Side-chain changes in a minibinder against an Actinomycetota metallophosphoesterase

Target metallophosphoesterase: MPPLVIAHVSDLHLGADDPLAVRTLAADVAAATPTLTVVTGDCTMRARPSQFRAAAALLDRLPTPRLVVPGNHDVPLSVPARALRPYTRYRAAICADLDPLVRTPGLTALGLNSMPRWRWKNGAVTGTQAGALVDHLGAATPGVRLLALHHPPFATGAAGIVGRNRLEHALAAARVDLVLAGHTHVPRSRRVPLAGGHAVVEVVAGTATSRRVRGTPRSWTLIRIDAGTIEVTPREEHAGTWQPTQPTRYPLA

Starting minibinder, 84 residues: MRIRLITRDEMNQLLDLLYYTLEEEGEPYTLRVEGNVQHYEIISDDFNEGETPLLDLYRFIKDGEPSYMMHVRLGDLEIILAVR

In silico complex, binder last:
Amino acid sequence: MPPLVIAHVSDLHLGADDPLAVRTLAADVAAATPTLTVVTGDCTMRARPSQFRAAAALLDRLPTPRLVVPGNHDVPLSVPARALRPYTRYRAAICADLDPLVRTPGLTALGLNSMPRWRWKNGAVTGTQAGALVDHLGAATPGVRLLALHHPPFATGAAGIVGRNRLEHALAAARVDLVLAGHTHVPRSRRVPLAGGHAVVEVVAGTATSRRVRGTPRSWTLIRIDAGTIEVTPREEHAGTWQPTQPTRYPLA
Amino acid sequence: MRIRLITRDEMNQLLDLLYYTLEEEGEPYTLRVEGNVQHYEIISDDFNEGETPLLDLYRFIKDGEPSYMMHVRLGDLEIILAVR
């Protein structure tokens, strides 16, 4: 199987972005020649029409195919808009499908919208979404199986998602290899054991372009899957120059 | 007219979001209070003419506890949110 190269980008926050990072991101991502670009939400700061236009323009510069999901900032703060047209601007500007499916040679990737209209802070995964995960990524699916969503699914306490248990059971049942998330603006990865002797690699990207950094530089995360190994390498932004950091390696199970 | 039952936690989160948007983010609005109803009109250039967001918040007591209903309108769209 040829190497898979995944560009994991997140938390663009157009409207509160660093312009130099916005200008330089796409060239750095393209230089890695990704076979899939995954964007794990928060394309905008406030879901305003001008911010969605700027986000769409940035996304158009990233390599294809792309898988994009919404984040909590991509849903309006205004309660009437949230209640009645929560995803309308996102669907028009970014992607009409909130739970997109992308298949490439050796890789099946499902996105899930983890930002329900009736909640402000924490995410959620519904039973219908968990069922769709098993349907699309089930164990008969060849190659690498990837889930993307905005909210890290293994967060605990007040940061936890509604429906975590059903998502964990679906991930184990489908034997998903990778979960890509954002939200925290702090890049990390880890191996997470699940039921049935399975484990998934969780990758959380930093913010690629936001001025709102959390003690770490802006970054996007390069993921290489080759010869049974998943290699995760954040690439940090320093004044418009992007540099790799120490990679972490996991077995592809 | 569409009526949606939501949980008490979901209603509380929407109320917290409403107050945050108006008080912390400073979104312009008008408020008229009539008895147990607060009538919010959100004034924002993010919405087209005829799509002014409207929210009527009803406060009452149900089974000895505070409860809420929201009637939300945006252009031709509307929904009533009530606690389950």

The site on the target combined a hydrophobic patch (Leu77, Val79, Pro80, Ala81, Leu84) with a loop carrying Trp118 and Trp120, surrounded by arginines and Lys121. The binder covered it with its first helix and several strands and loops. All structures and binding effects here were computed, not measured.

Step 1, R4W/L17W, put predicted affinity far below that of the start. The binder's Trp17 kept the neighbours of Leu17, and Trp4 added target Arg117 to its Trp118 contact. However, binder Ile6 and Glu10 left Trp118, and Asp9 lost its salt bridge to target Arg119, suggesting that the extra bulk disturbed the fit.

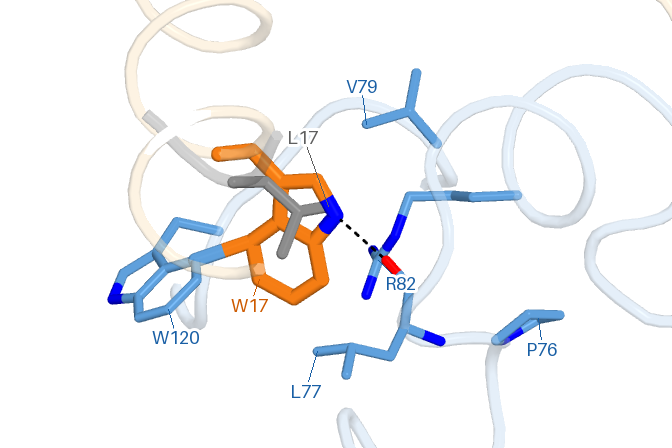
L17W beside target Leu77, Val79, Arg82 and Trp120, with the old side chain gray, the new one orange and target residues blue. These views use one predicted model apiece and draw its polar contacts as dashes; only those that persist from model to model count as bonds in the text.

In step 2, R73Y was expected to make binding much weaker. Binder Arg73 had only grazed target Pro80 and Leu84, yet the tyrosine variant could not be placed reliably. Such marginal contacts do not explain the loss.

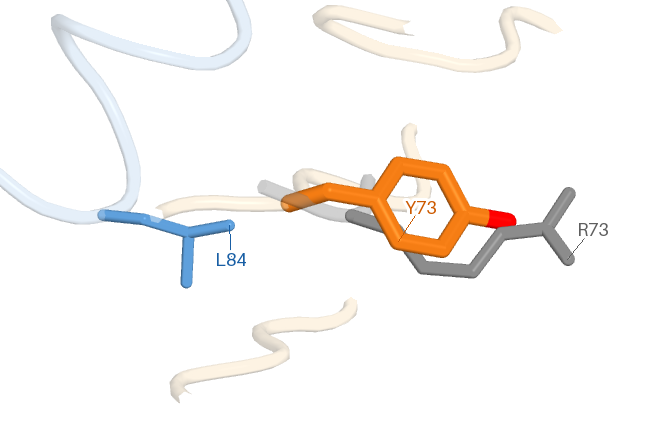
R73Y near target Leu84, laid onto the earlier design's pose.

Introduced in step 3, L14F/M70F compromised modelled affinity. Binder Leu14 had rested against target Trp118, while Phe14 also reached Val79, Arg82, Ala83 and Arg117. Binder Met70 had brushed target Val79, and Phe70 found no lasting partner. Touching more of the target did not mean fitting it better, though either change could have been responsible.

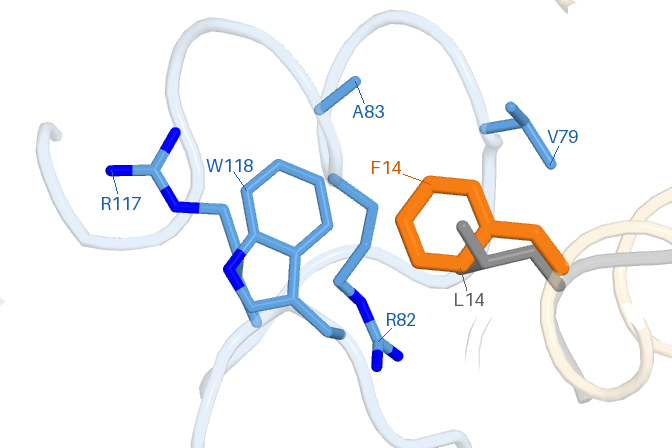
L14F among target Val79, Arg82, Ala83, Arg117 and Trp118.

Step 4 changed the binder by I79W/L81A, and a severe predicted impairment followed. Binder Ile79 had lain against target Leu84, and binder Leu81 against target Trp118. The variant had no dependable binding mode, perhaps because tryptophan crowded one spot or alanine left a hollow at the other.

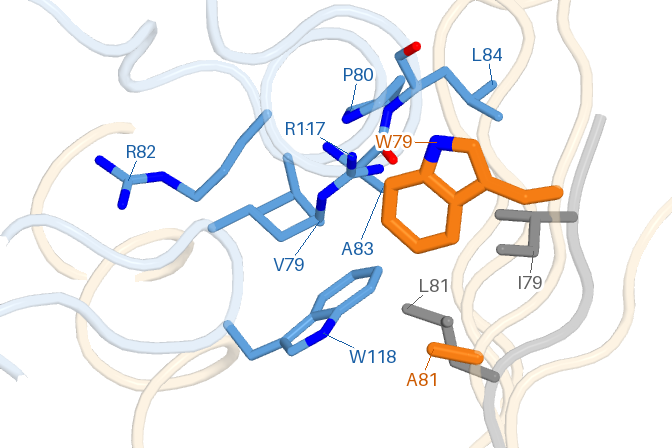
I79W/L81A laid onto the earlier pose, near target residues including Leu84 and Trp118.

After L77E in step 5, computed affinity stood above that of the start. The binder's Leu77 had leaned on target Leu84 and Arg85. Glutamate kept the Leu84 contact and formed a salt bridge with Arg85, a plausible match for a spot where hydrophobic surface meets positive charge. Elsewhere, target Lys121 gained a salt bridge from binder Asp16 and a hydrogen bond to its backbone from binder Gln13. This variant became the current lead.

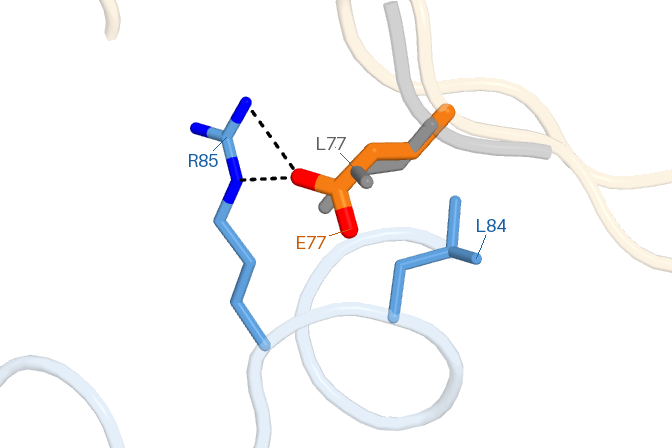
L77E beside target Leu84 and Arg85.

In step 6, R4E/N48D was expected to leave binding about as strong as before. Like Arg4, binder Glu4 touched target Trp118, adding a hydrogen bond to it and a salt bridge to target Arg117. Binder position 48 had no stable contact either way, and binder Leu74 left target Ala81. The new charge pair brought no evident net benefit, and neither change was kept.

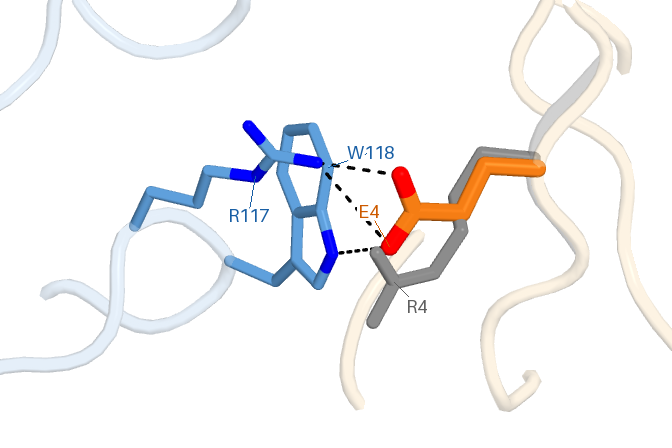
R4E beside target Arg117 and Trp118.

Y20I, in step 7, gave a badly compromised predicted affinity. Binder Ile20 still met target Trp120, as Tyr20 had, but a short branched side chain probably could not replace a broad aromatic ring against the indole. Contacts with target Pro49 and Ala81 also disappeared, while others formed with Leu77 and Arg48.

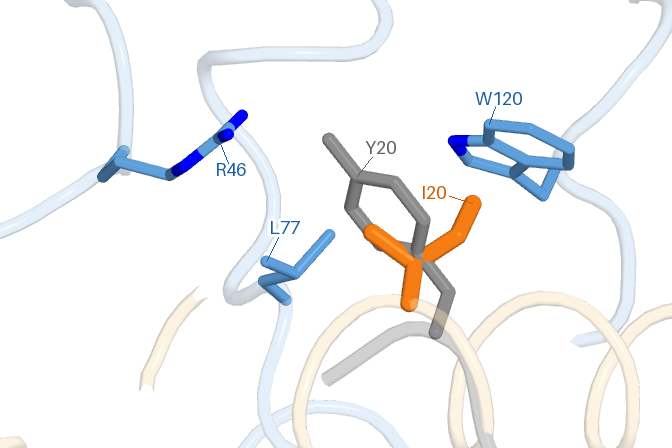
Y20I with target Arg46, Leu77 and Trp120.

Step 8 brought in D9Y/E51Y, and modelled binding suffered heavily. Binder Asp9 and Glu51 had formed salt bridges with target Arg119 and Arg85, respectively. Tyr9 merely lay against its arginine, Tyr51 hardly reached its own, and the links to target Lys121 vanished. Lost charge pairing was a likely cause, though neither change was tested alone.

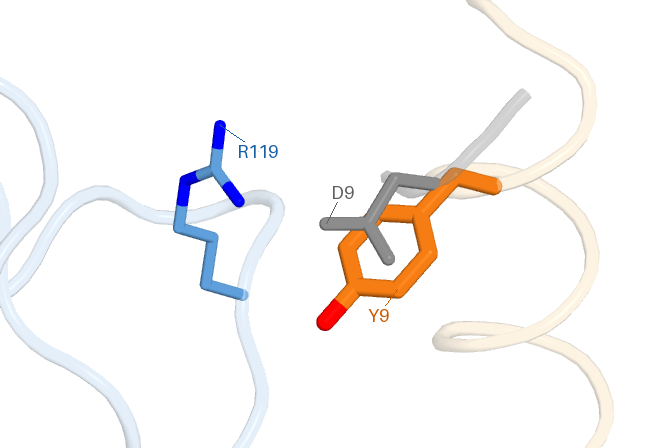
D9Y next to target Arg119.

With D16E/Y20E in step 9, predicted affinity fell far below that of the current lead. Binder Asp16 had paired with target Lys121 and Tyr20 with target Trp120, but no convincing complex emerged for the variant. Losing the aromatic ring would fit step 7, although the longer acid at position 16 may also have mattered.

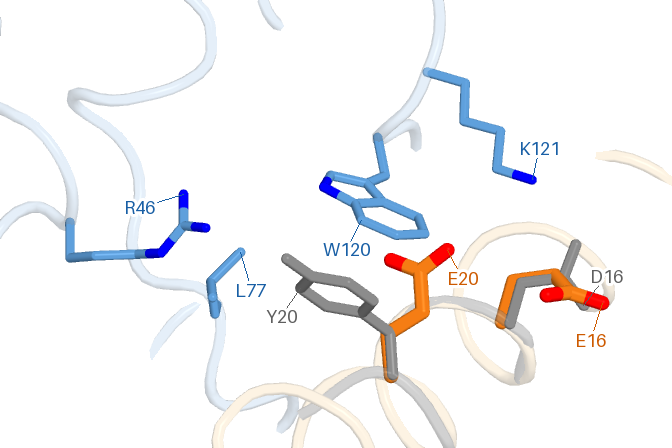
D16E/Y20E laid onto the earlier pose, with target Arg46, Leu77, Trp120 and Lys121.

There was reason to expect much weaker binding from D16M/E51Y in step 10. Binder Met16 touched target Trp120 in place of the salt bridge to Lys121, and binder Tyr51 lost hold of target Arg85. The whole binder shifted, taking its Leu17 off target Val79 and its Tyr20 off Trp120. One or both acids may have helped hold it in register.

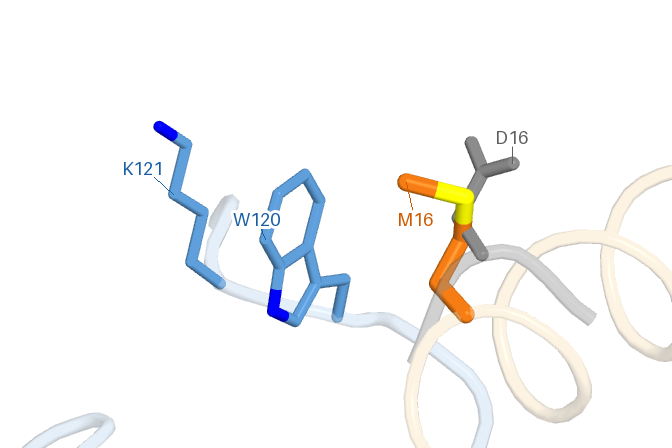
D16M near target Trp120 and Lys121.

Introduced in step 11, I6E sharply reduced computed affinity. Binder Ile6 had sat against target Trp118, and with glutamate there the binder's placement became uncertain. Burying a charge in this hydrophobic contact was probably costly, despite the arginines nearby.

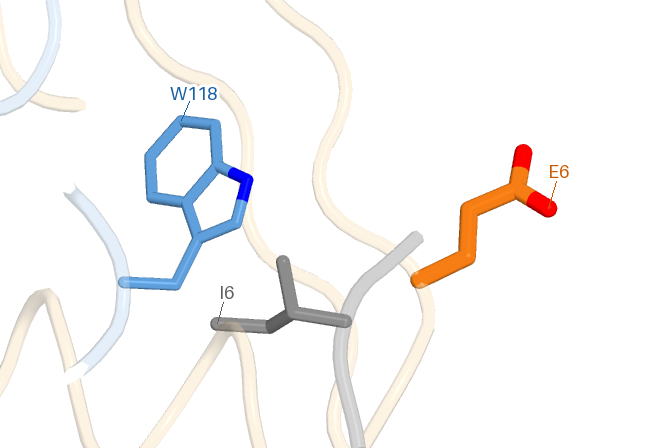
I6E near target Trp118, laid onto the earlier pose.

Step 12 made R4E alone, with essentially no net effect on predicted binding. Binder Glu4 again added a salt bridge to target Arg117 and a hydrogen bond to Trp118, while binder Leu74 again left target Ala81. The cost of stripping water from the charges may have offset their attraction. The current lead stayed.

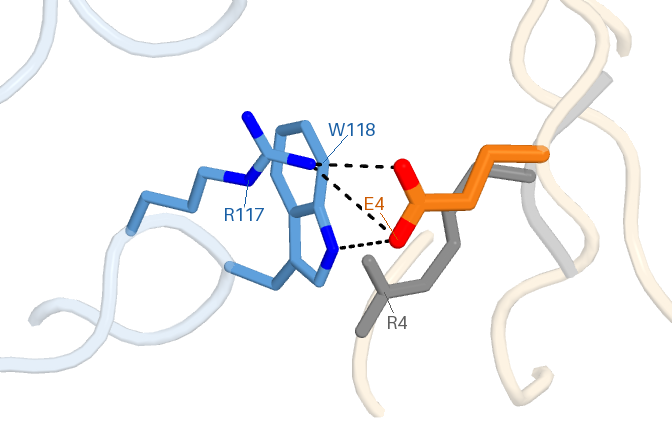
R4E with target Arg117 and Trp118.

Modelled affinity after F47R/L74V in step 13 stood far below that of the current lead. Binder Phe47 had covered target Ala81, whereas Arg47 sat close to the like charge of target Arg48, which lost its salt bridge to binder Asp46. Binder Val74 kept target Arg85 but traded Ala81 for Pro80 and Leu84. Repulsion was a plausible cause, but could not be separated from this repacking.

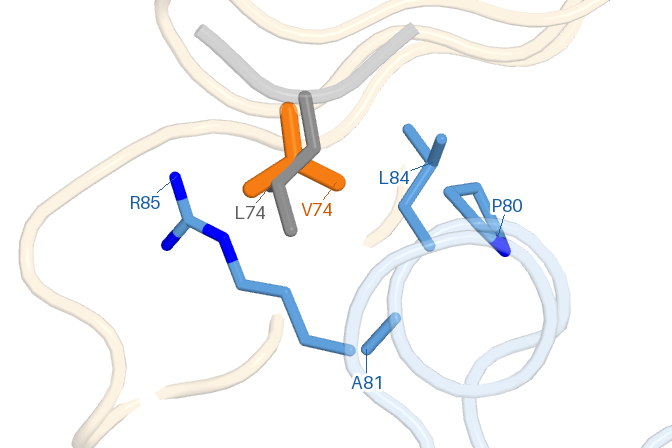
L74V among target Pro80, Ala81, Leu84 and Arg85.

In step 14, D16W was expected to weaken binding greatly. It removed the binder carboxylate that had paired with target Lys121, and no trustworthy pose remained. Together with steps 9 and 10, this suggested that a short acid suited the position.

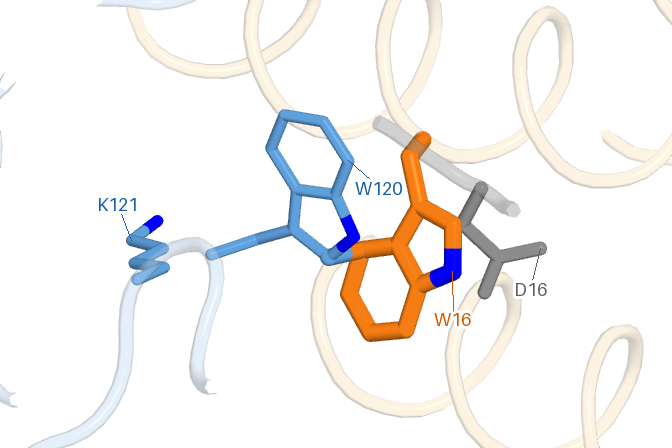
D16W laid onto the earlier pose, beside target Trp120 and Lys121.

Introduced in step 15, R4E/P53A improved predicted affinity, and both changes were kept. Binder Glu4 retained target Trp118 and paired with Arg117, although binder Arg2 now sat near that same positive charge. Binder Ala53 touched target Pro80, as Pro53 had. Elsewhere, binder Thr21 settled against target Leu77, and binder Glu27 hydrogen-bonded to target Ser78. Since R4E alone was neutral, the gain pointed to P53A, at least alongside Glu4. Proline lacks a backbone NH and often distorts a strand, so alanine may have let the sheet sit better.

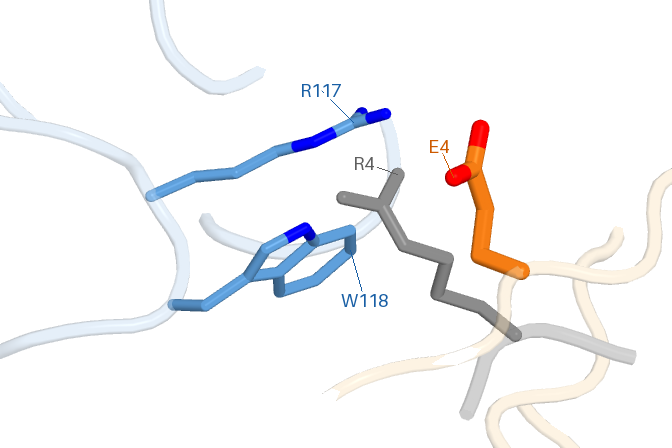
R4E next to target Arg117 and Trp118.

The best design overall carried R4E/P53A/L77E and was predicted to bind far better than the start: MRIELITRDEMNQLLDLLYYTLEEEGEPYTLRVEGNVQHYEIISDDFNEGETALLDLYRFIKDGEPSYMMHVRLGDEEIILAVR

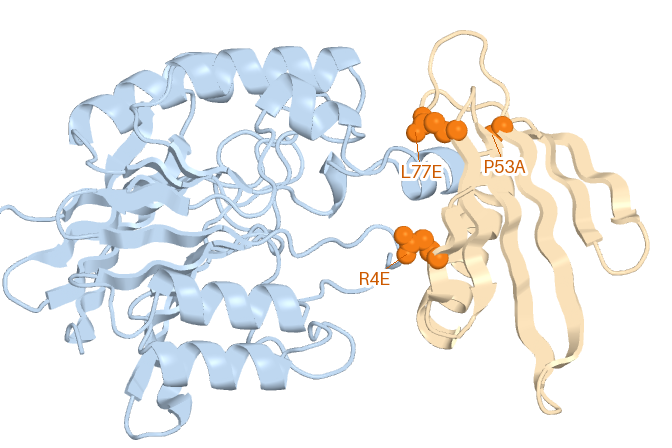
The whole final complex, with the target pale blue, the binder pale orange and the side chains changed by R4E/P53A/L77E as orange spheres.

For this target, the predictions favor a hydrophobic centre with an acidic rim. In the centre, that means aliphatic binder residues at 6, 14, 79 and 81 around target Trp118, leucine at 17 and an aromatic ring at 20 against target Trp120, and alanine rather than proline at 53 beside target Pro80. On the rim, they favor binder Asp9 facing target Arg119, binder Asp16 facing target Lys121, and binder Glu51 and Glu77 facing target Arg85. An acid at binder position 4 made little difference by itself.

They argue against putting charge into the hydrophobic contact at position 6, trading rim acids for neutral residues, adding bulky aromatics, or placing a positive side chain near target Arg48, although several of these cautions rest on paired changes.